Designing a minibinder for an archaeal ArsR-type protein

A surface that mixes nonpolar side chains with positive charge poses a double problem: a binder must cover the greasy parts without stranding the charged groups away from water. The site considered here, on an HTH ArsR-type domain-containing protein from a Thermoproteota archaeon, was of this kind, a largely helical patch of leucine, valine, methionine and proline among lysines and arginines. All structures and outcomes were computed, with binding judged from predicted interfaces and never measured.

The target sequence was: MSYHRMHEEEVLKSSTRSIMVKLAKERVYTTVSELEEELSLSKSAVLWHLGLLEARGKLKSRVIAGKRIYYLPEMEFEAILCYLMAYHVRRKIVKLVLKGMRSISSIALELKMSKSTVHRHVSYLLSYGVLKRKRGELLVSKRASVKLPMLLSSRYWSARGLQR

The starting binder, 67 residues long, was: MTREEIKAEVYRYYLSRAGSPEDIERFVRWLRENLGDAAAEQFRRLVEANAKDRELAFAQFLFLLDD

In silico complex, binder last:
């Protein structure tokens, strides 16, 4: 008791941070708004906890397409992949590349979208290593391919409310 | 077979890491019977595209089945 005694407030804060790390692990990544909702905490309280977790190296974060995501450092690529693929257009682009469409023009025609819109999403996918170019042609990277089945977990879909 | 049952069976093949020629031929035959010639052809093309890395082809094919 005595050597493990903690201030009651400190014990509750430590428990909260443990839950945040658990949620980030279970969901591959998390966000401030998700943690606010799940834990019924204010934005400032969530940011305080996340700041400490980041400073202690328990979580890492990155801003991608205007949104900050938090994840376990060892799961960085998985978090980036899950986040980028949460948007259905990027999922469709990747599926078309797997089916043999290797140019922005052909993908834009198939999706009935502008080339500039497809280019923007392809650029995110290239920047973070989901797609690569070989002799000017788009391919899904081996790194992403190995992780694609992770996107089909019912826990992942349920936690994100993603459209199938 | 329902679509969910088909996806579960493809996932089972993926998890088994089935890579023997006999396993692949059984899987392709199963695909042809349950999803048609186009699905079986798509899988064979993925195997070729991945330099016959069957694990990658299974992972990619499973992802293509997801709606």
């Amino acid at each position: 008791m005595s050597y493990h005694r903690m201030h009651e407030e400190e014990v509750l804060k430590s428990s909260t941070r443990s839950i945040m790390v658990k949620l980030a692990k279970e969901r591959v990544y998390t966000t401030v708004s998700e943690l606010e909702e799940e834990l019924s905490l204010s934005k400032s309280a969530v940011l305080w906890h996340l700041g400490l977790l980041e400073a202690r190296g328990k979580l890492k974060s990155r801003v991608i397409a205007g949104k900050r995501i938090y994840y376990l450092p060892e799961m960085e690529f998985e978090a980036i992949l899950c986040y980028l693929m949460a948007y259905h257009v990027r999922r469709k682009i990747v599926k078309l590349v797997l089916k043999g469409m290797r140019s922005i023009s052909s993908i834009a025609l198939e999706l009935k979208m502008s080339k500039s819109t497809v280019h923007r999403h392809v650029s995110y996918l290239l920047s973070y290593g989901v797609l690569k170019r070989k002799r000017g042609e788009l391919l899904v990277s081996k790194r992403a391919s190995v992780k694609l089945p992770m996107l089909l977990s019912s826990r992942y879909w349920s936690a994100r409310g993603l459209q199938r | 077979m329902t679509r969910e049952e088909i996806k579960a069976e493809v996932y089972r093949y993926y998890l088994s890491r089935a890579g023997s020629p006999e396993d692949i031929e059984r899987f392709v035959r199963w695909l042809r019977e349950n999803l048609g010639d186009a699905a079986a052809e798509q899988f064979r093309r993925l195997v070729e595209a991945n330099a016959k890395d069957r694990e990658l082809a299974f992972a990619q094919f499973l992802f293509l089945l997801d709606d």

The binder met the target mainly through its fourth helix, with help from its first. Each trial edited the reference, meaning the best design so far, and was compared with it.

The first trial was K7A/Y14R/L62K. Binder K7 lay near the like charge of target R164, while Y14 rested on target P149 and L62 on L152. The result was a large predicted loss, with no reliable binding pose. Placing new positive charges against nonpolar residues of an already basic site may have outweighed any relief near R164.

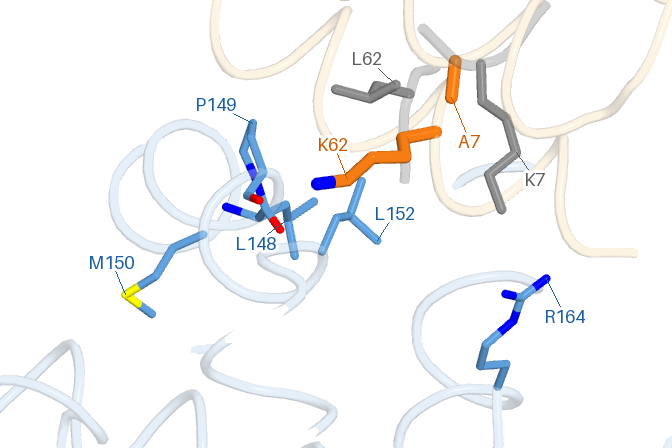
L62K and K7A on the earlier pose near target P149, L152 and R164, with old side chains gray, new ones orange and target residues blue. These views use one predicted model apiece and draw its polar contacts as dashes; the description keeps to bonds found in a majority of the models.

In Q42Y/Q60T/F63T, the original Q42 grazed target L98 and K99, Q60 lay against L98 and hydrogen-bonded to S145, and F63 sat among M85, V94, K95, L148 and L151. A large predicted loss followed, and the complex could not be modelled confidently. Threonine probably lacked both the reach of glutamine and the bulk of phenylalanine.

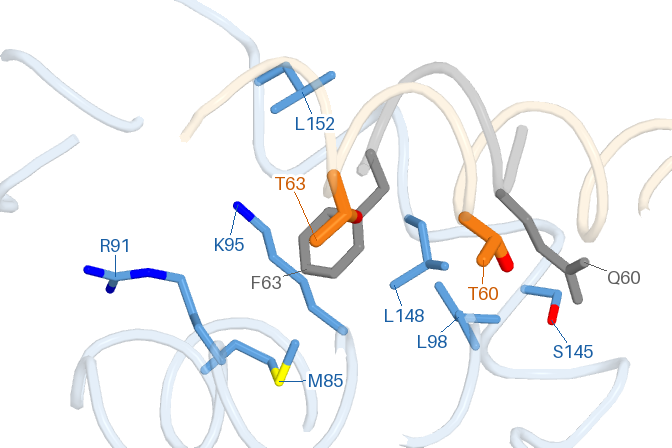
F63T and Q60T on the earlier pose, with target M85, K95, L98, S145 and L148.

E55N/L62A changed a glutamate with no lasting target contact and the leucine on target L152. It gave a predicted gain and became the reference. N55 stayed clear of the target, A62 only brushed L152, and binder Y14 acquired a hydrogen bond to the backbone of target V146. The smaller side chain may have let the binder settle differently, although E55N could also have contributed.

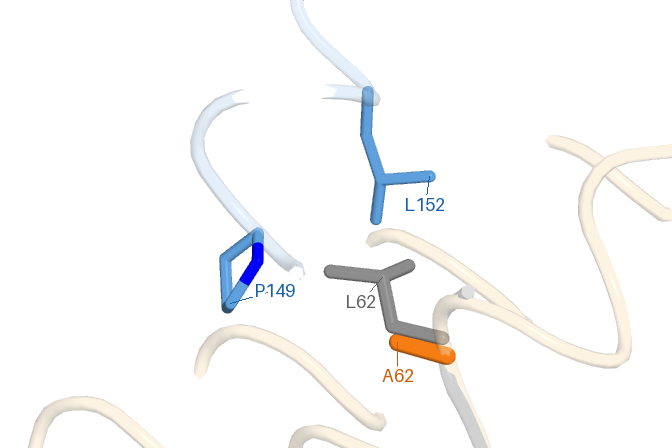
L62A beside target P149 and L152.

A59L/Q60M/L64F altered the binder's contacts with target P149 (A59), with L98 and S145 (Q60), and with K95, L98 and K99 (L64). The predicted loss was large, leaving no dependable pose. Larger residues may have crowded the interface, and methionine could not replace glutamine's amide in hydrogen bonding.

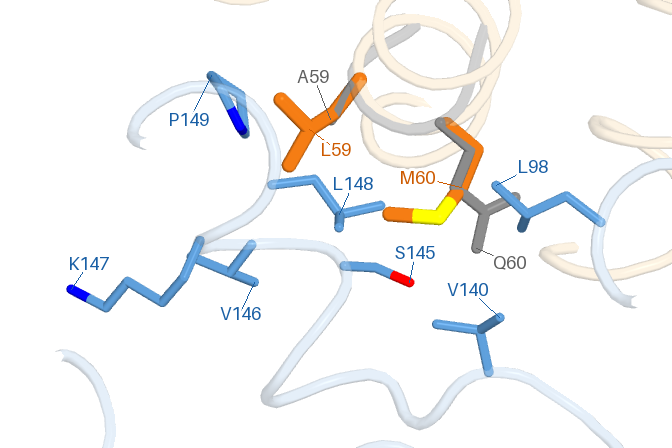
Q60M and A59L on the earlier pose, near target L98, S145 and P149.

Next came A8E/Y14F/D66S. A8 had no regular target contact, Y14 touched target P149 and bonded to the V146 backbone, and D66 touched L152, paired with R164 and hydrogen-bonded through its backbone to K95. This predicted gain replaced the reference. E8 made no steady contact, F14 kept only P149, and S66 kept only the K95 bond. Binder D67 now lay against R164, while F63 left M85. The contacts did not readily explain the gain, since a hydrogen bond and a salt bridge had disappeared.

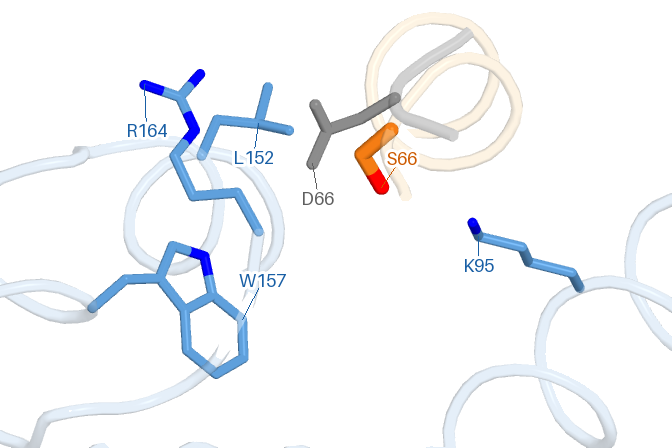
D66S with target K95, L152 and R164.

Q42D/L56N/L64Q replaced a glutamine lying on target K99, a leucine on K142 and V146, and the leucine on K95, L98 and K99. It brought a large predicted loss. The binder shifted: D42 and Q64 had no steady partners, N56 bonded to the backbone of target L98, and Q60 lost S145. New contacts, from binder Y11 to target M150 and from N55 to S145 and V146, did not compensate. The two leucines had probably helped hold the helix in register.

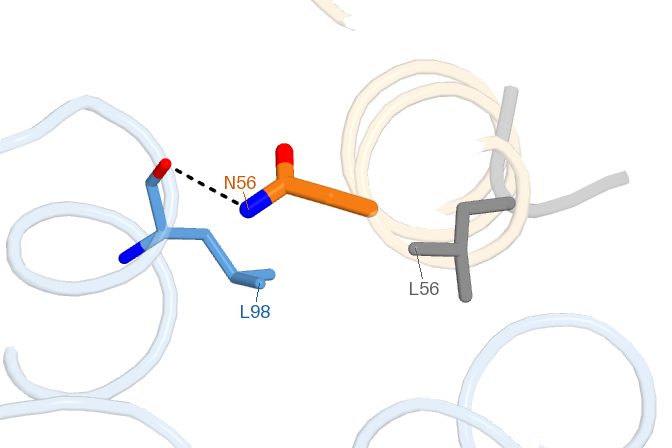
L56N beside target L98, with the old binder laid onto the new pose.

F14Y/S66N revisited the ring on target P149 and the serine whose backbone bonded to K95. The outcome was a predicted loss. Y14 recovered its bond to V146, N66 added contact with L152, and binder F63 regained M85, though D67 left R164. Added contacts thus did not ensure a better prediction, and the cause remained unclear.

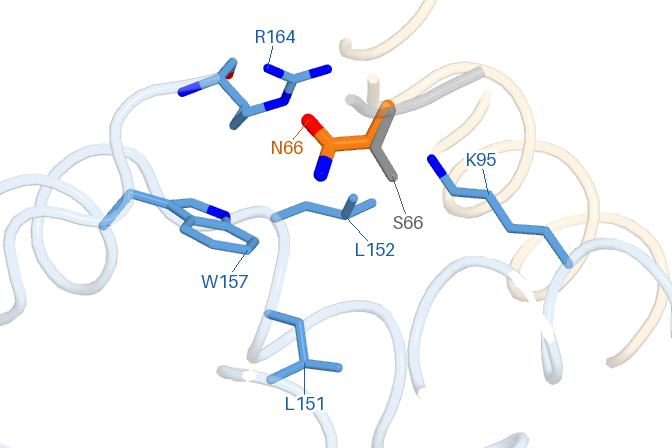
S66N near target K95, L152 and R164.

In Y11L/R26E, the tyrosine had rested on target P149 and the arginine had no consistent partner on the target. A predicted gain made this the reference. L11 reached both P149 and L152, and binder F63 again touched M85. Leucine plausibly fitted this nonpolar patch better. E26 made no steady contact, but the charge reversal may have suited the basic site.

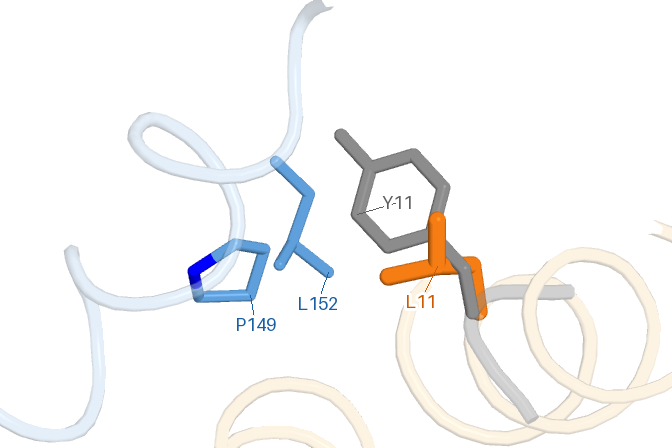
Y11L against target P149 and L152.

L56F/S66H exchanged the leucine lying across target K142, S145 and V146 and the serine now bonded to K95 through both backbone and side chain. The pair produced a large predicted loss and no credible pose. A rigid ring may have been too bulky at either position.

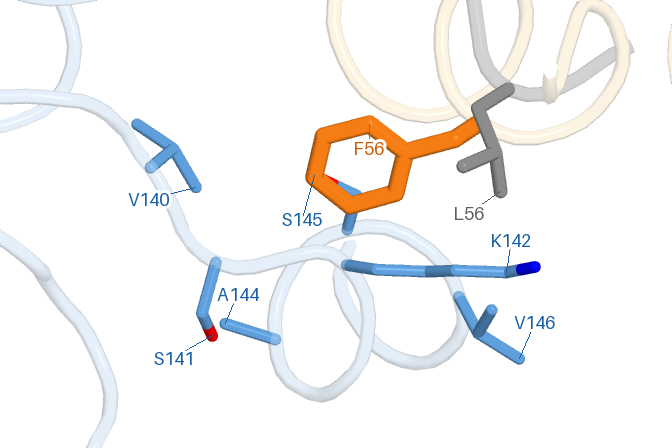
L56F on the earlier pose, beside target K142, S145 and V146.

A59L/A62S changed the alanine against target P149 and the alanine skimming L152. The predicted loss was large, and no placement was convincing. Both trials containing A59L had lost their pose, suggesting little room beside the proline, though neither tested it alone.

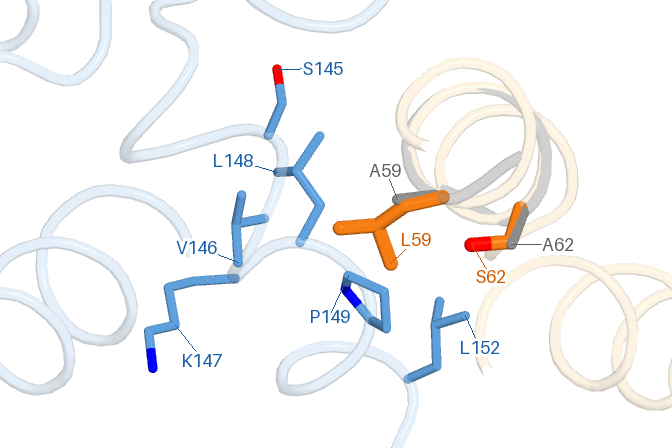
A59L and A62S on the earlier pose, near target P149 and L152.

A18R/F27M/L56I altered two residues without steady target contacts and the leucine on target K142, S145 and V146. It yielded a predicted gain and was carried forward. R18 and M27 remained off the interface, and I56 kept K142 and V146. Binder E4 formed a salt bridge with target R164, which K7 also approached, while F63 lost L151. Isoleucine preserved leucine's size and nonpolar character, but the gain could not be assigned to it alone.

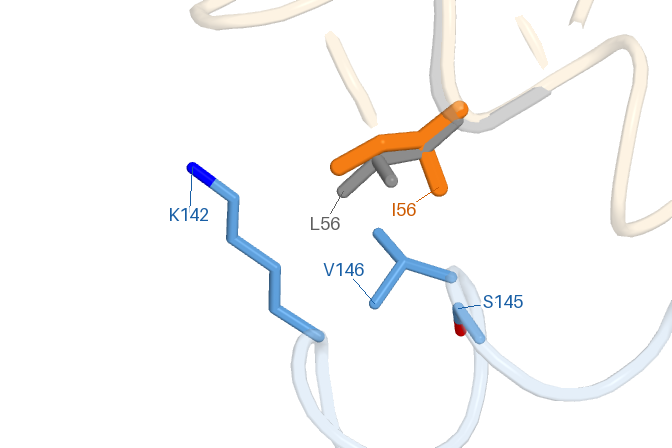
L56I with target K142, S145 and V146.

L11Y/F63W/L64E replaced L11 on target P149 and L152, F63 among M85, V94, K95 and L148, and L64 on K95, L98 and K99. A large predicted loss resulted, with no trustworthy pose. Tryptophan may have overfilled the phenylalanine's space, and glutamate, despite the nearby lysines, would have covered L98 poorly.

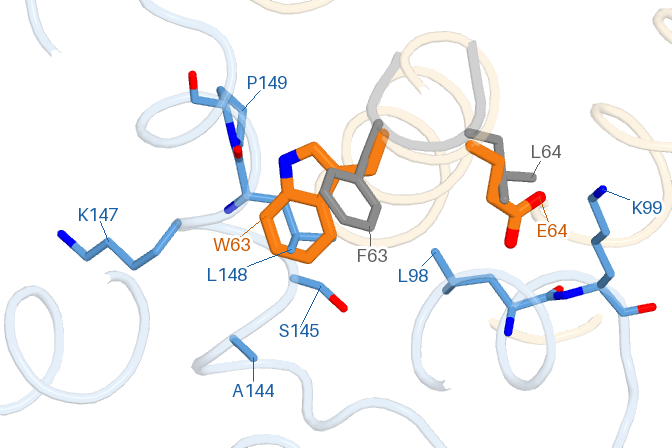
F63W and L64E on the earlier pose, near target L98, K99 and L148.

K7V/F63Q removed the lysine near target R164 and the same phenylalanine. This was a large predicted loss, and the binder's position became uncertain. A polar amide was probably a poor substitute for a ring surrounded by nonpolar carbon.

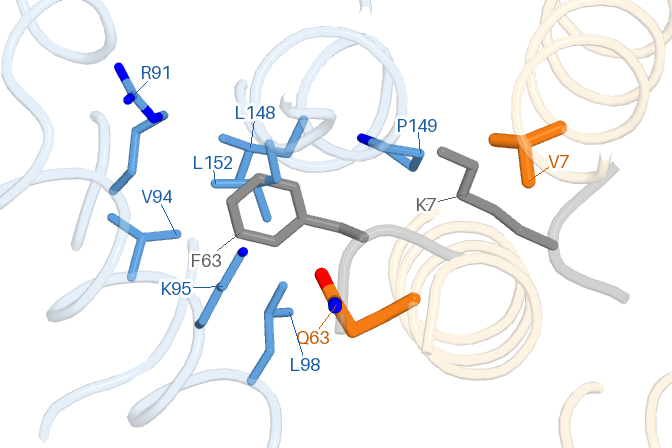
F63Q and K7V, with target V94, K95, L98 and L148.

Q42I/Q60A/A62G changed the binder residues touching target K99, bonding to S145 and skimming L152, respectively. The variant showed a large predicted loss and lacked a well-defined pose. Alanine could not make the side-chain bond to S145, and glycine may have loosened the helix.

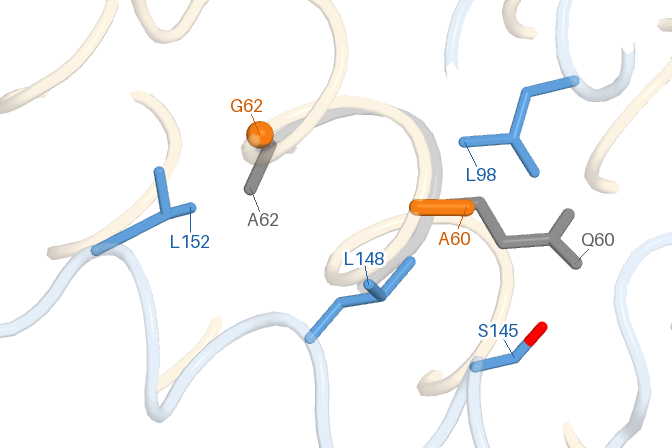
Q60A and A62G near target L98, S145 and L152.

In L46M/A62E/L64M, both leucines had lain on target L98, with L64 also meeting K95 and K99, and A62 had bordered L152. The predicted loss was large, with no secure pose. Flexible methionines may have covered L98 less well, or glutamate may have been unwelcome beside L152.

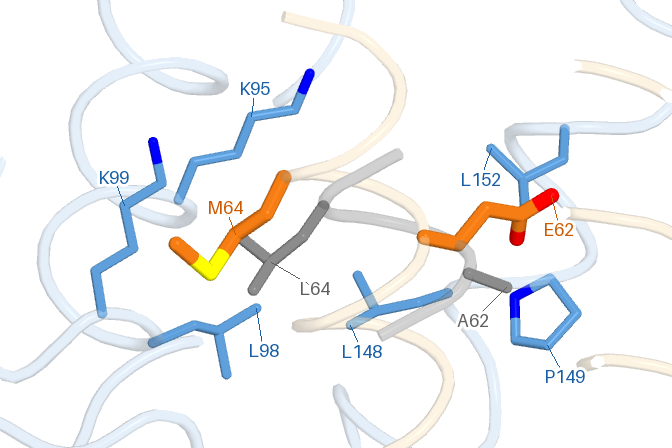
L64M and A62E on the earlier pose, with target K95, L98, K99 and L152.

D53Y/Q60Y/L64D replaced the aspartate paired with target K142, the glutamine bonded to S145 and the leucine over K95, L98 and K99. It led to a large predicted loss, without a reliable complex. Removing a salt bridge, crowding S145 and placing charge against L98 could each have contributed.

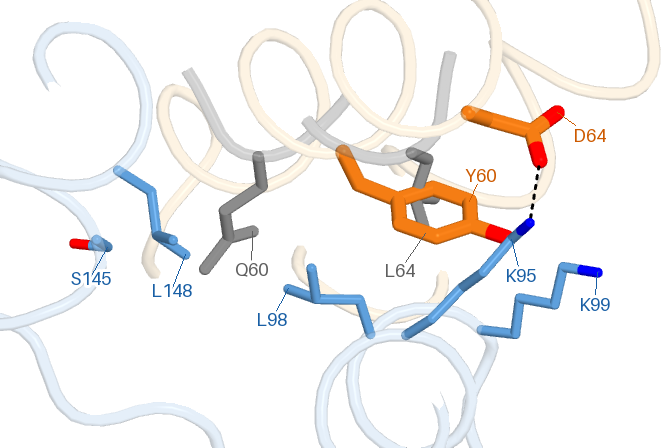
Q60Y and L64D near target K95, L98, K99 and S145.

The best design overall came from the A18R/F27M/L56I trial and also carried E55N/L62A, A8E/Y14F/D66S and Y11L/R26E. Its modelled interface was confident, and it represented a large predicted gain over the start.

Its sequence was: MTREEIKEEVLRYFLSRRGSPEDIEEMVRWLRENLGDAAAEQFRRLVEANAKDRNIAFAQFAFLLSD

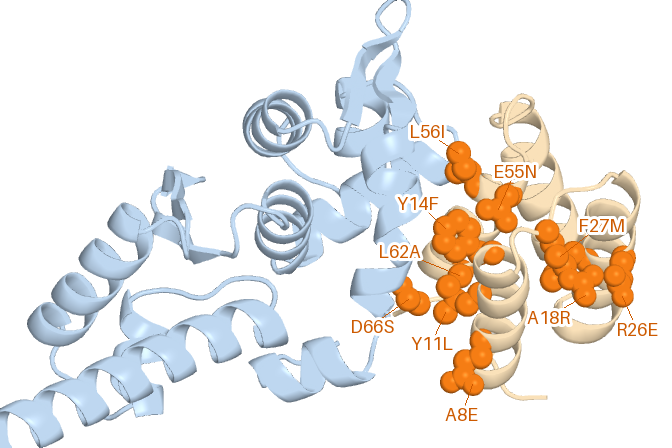
The final complex, with the target pale blue, the binder pale orange and side chains that differ from the start as orange spheres.

Because edits always came in groups, preferences at single positions remain inferences. The predictions favored a nonpolar face on the binder's fourth helix: phenylalanine at 63 among target M85, V94, K95 and L148, leucine at 64 across L98 and the neighboring lysines, and isoleucine or leucine at 56 on K142 and V146. Around target P149 and L152, they favored alanines at binder positions 59 and 62, with leucine at 11 and phenylalanine at 14. Binder L46 and Q42 added cover over target L98 and K99.

The favored polar contacts joined binder Q60 to target S145, S66 to K95, D53 to K142 and E4 to R164. The predictions argued against enlarging position 59, replacing Q60, F63 or L64, putting a ring or amide at 56, or introducing charge at 62 or 64, even where the target's lysines seemed to invite an acid.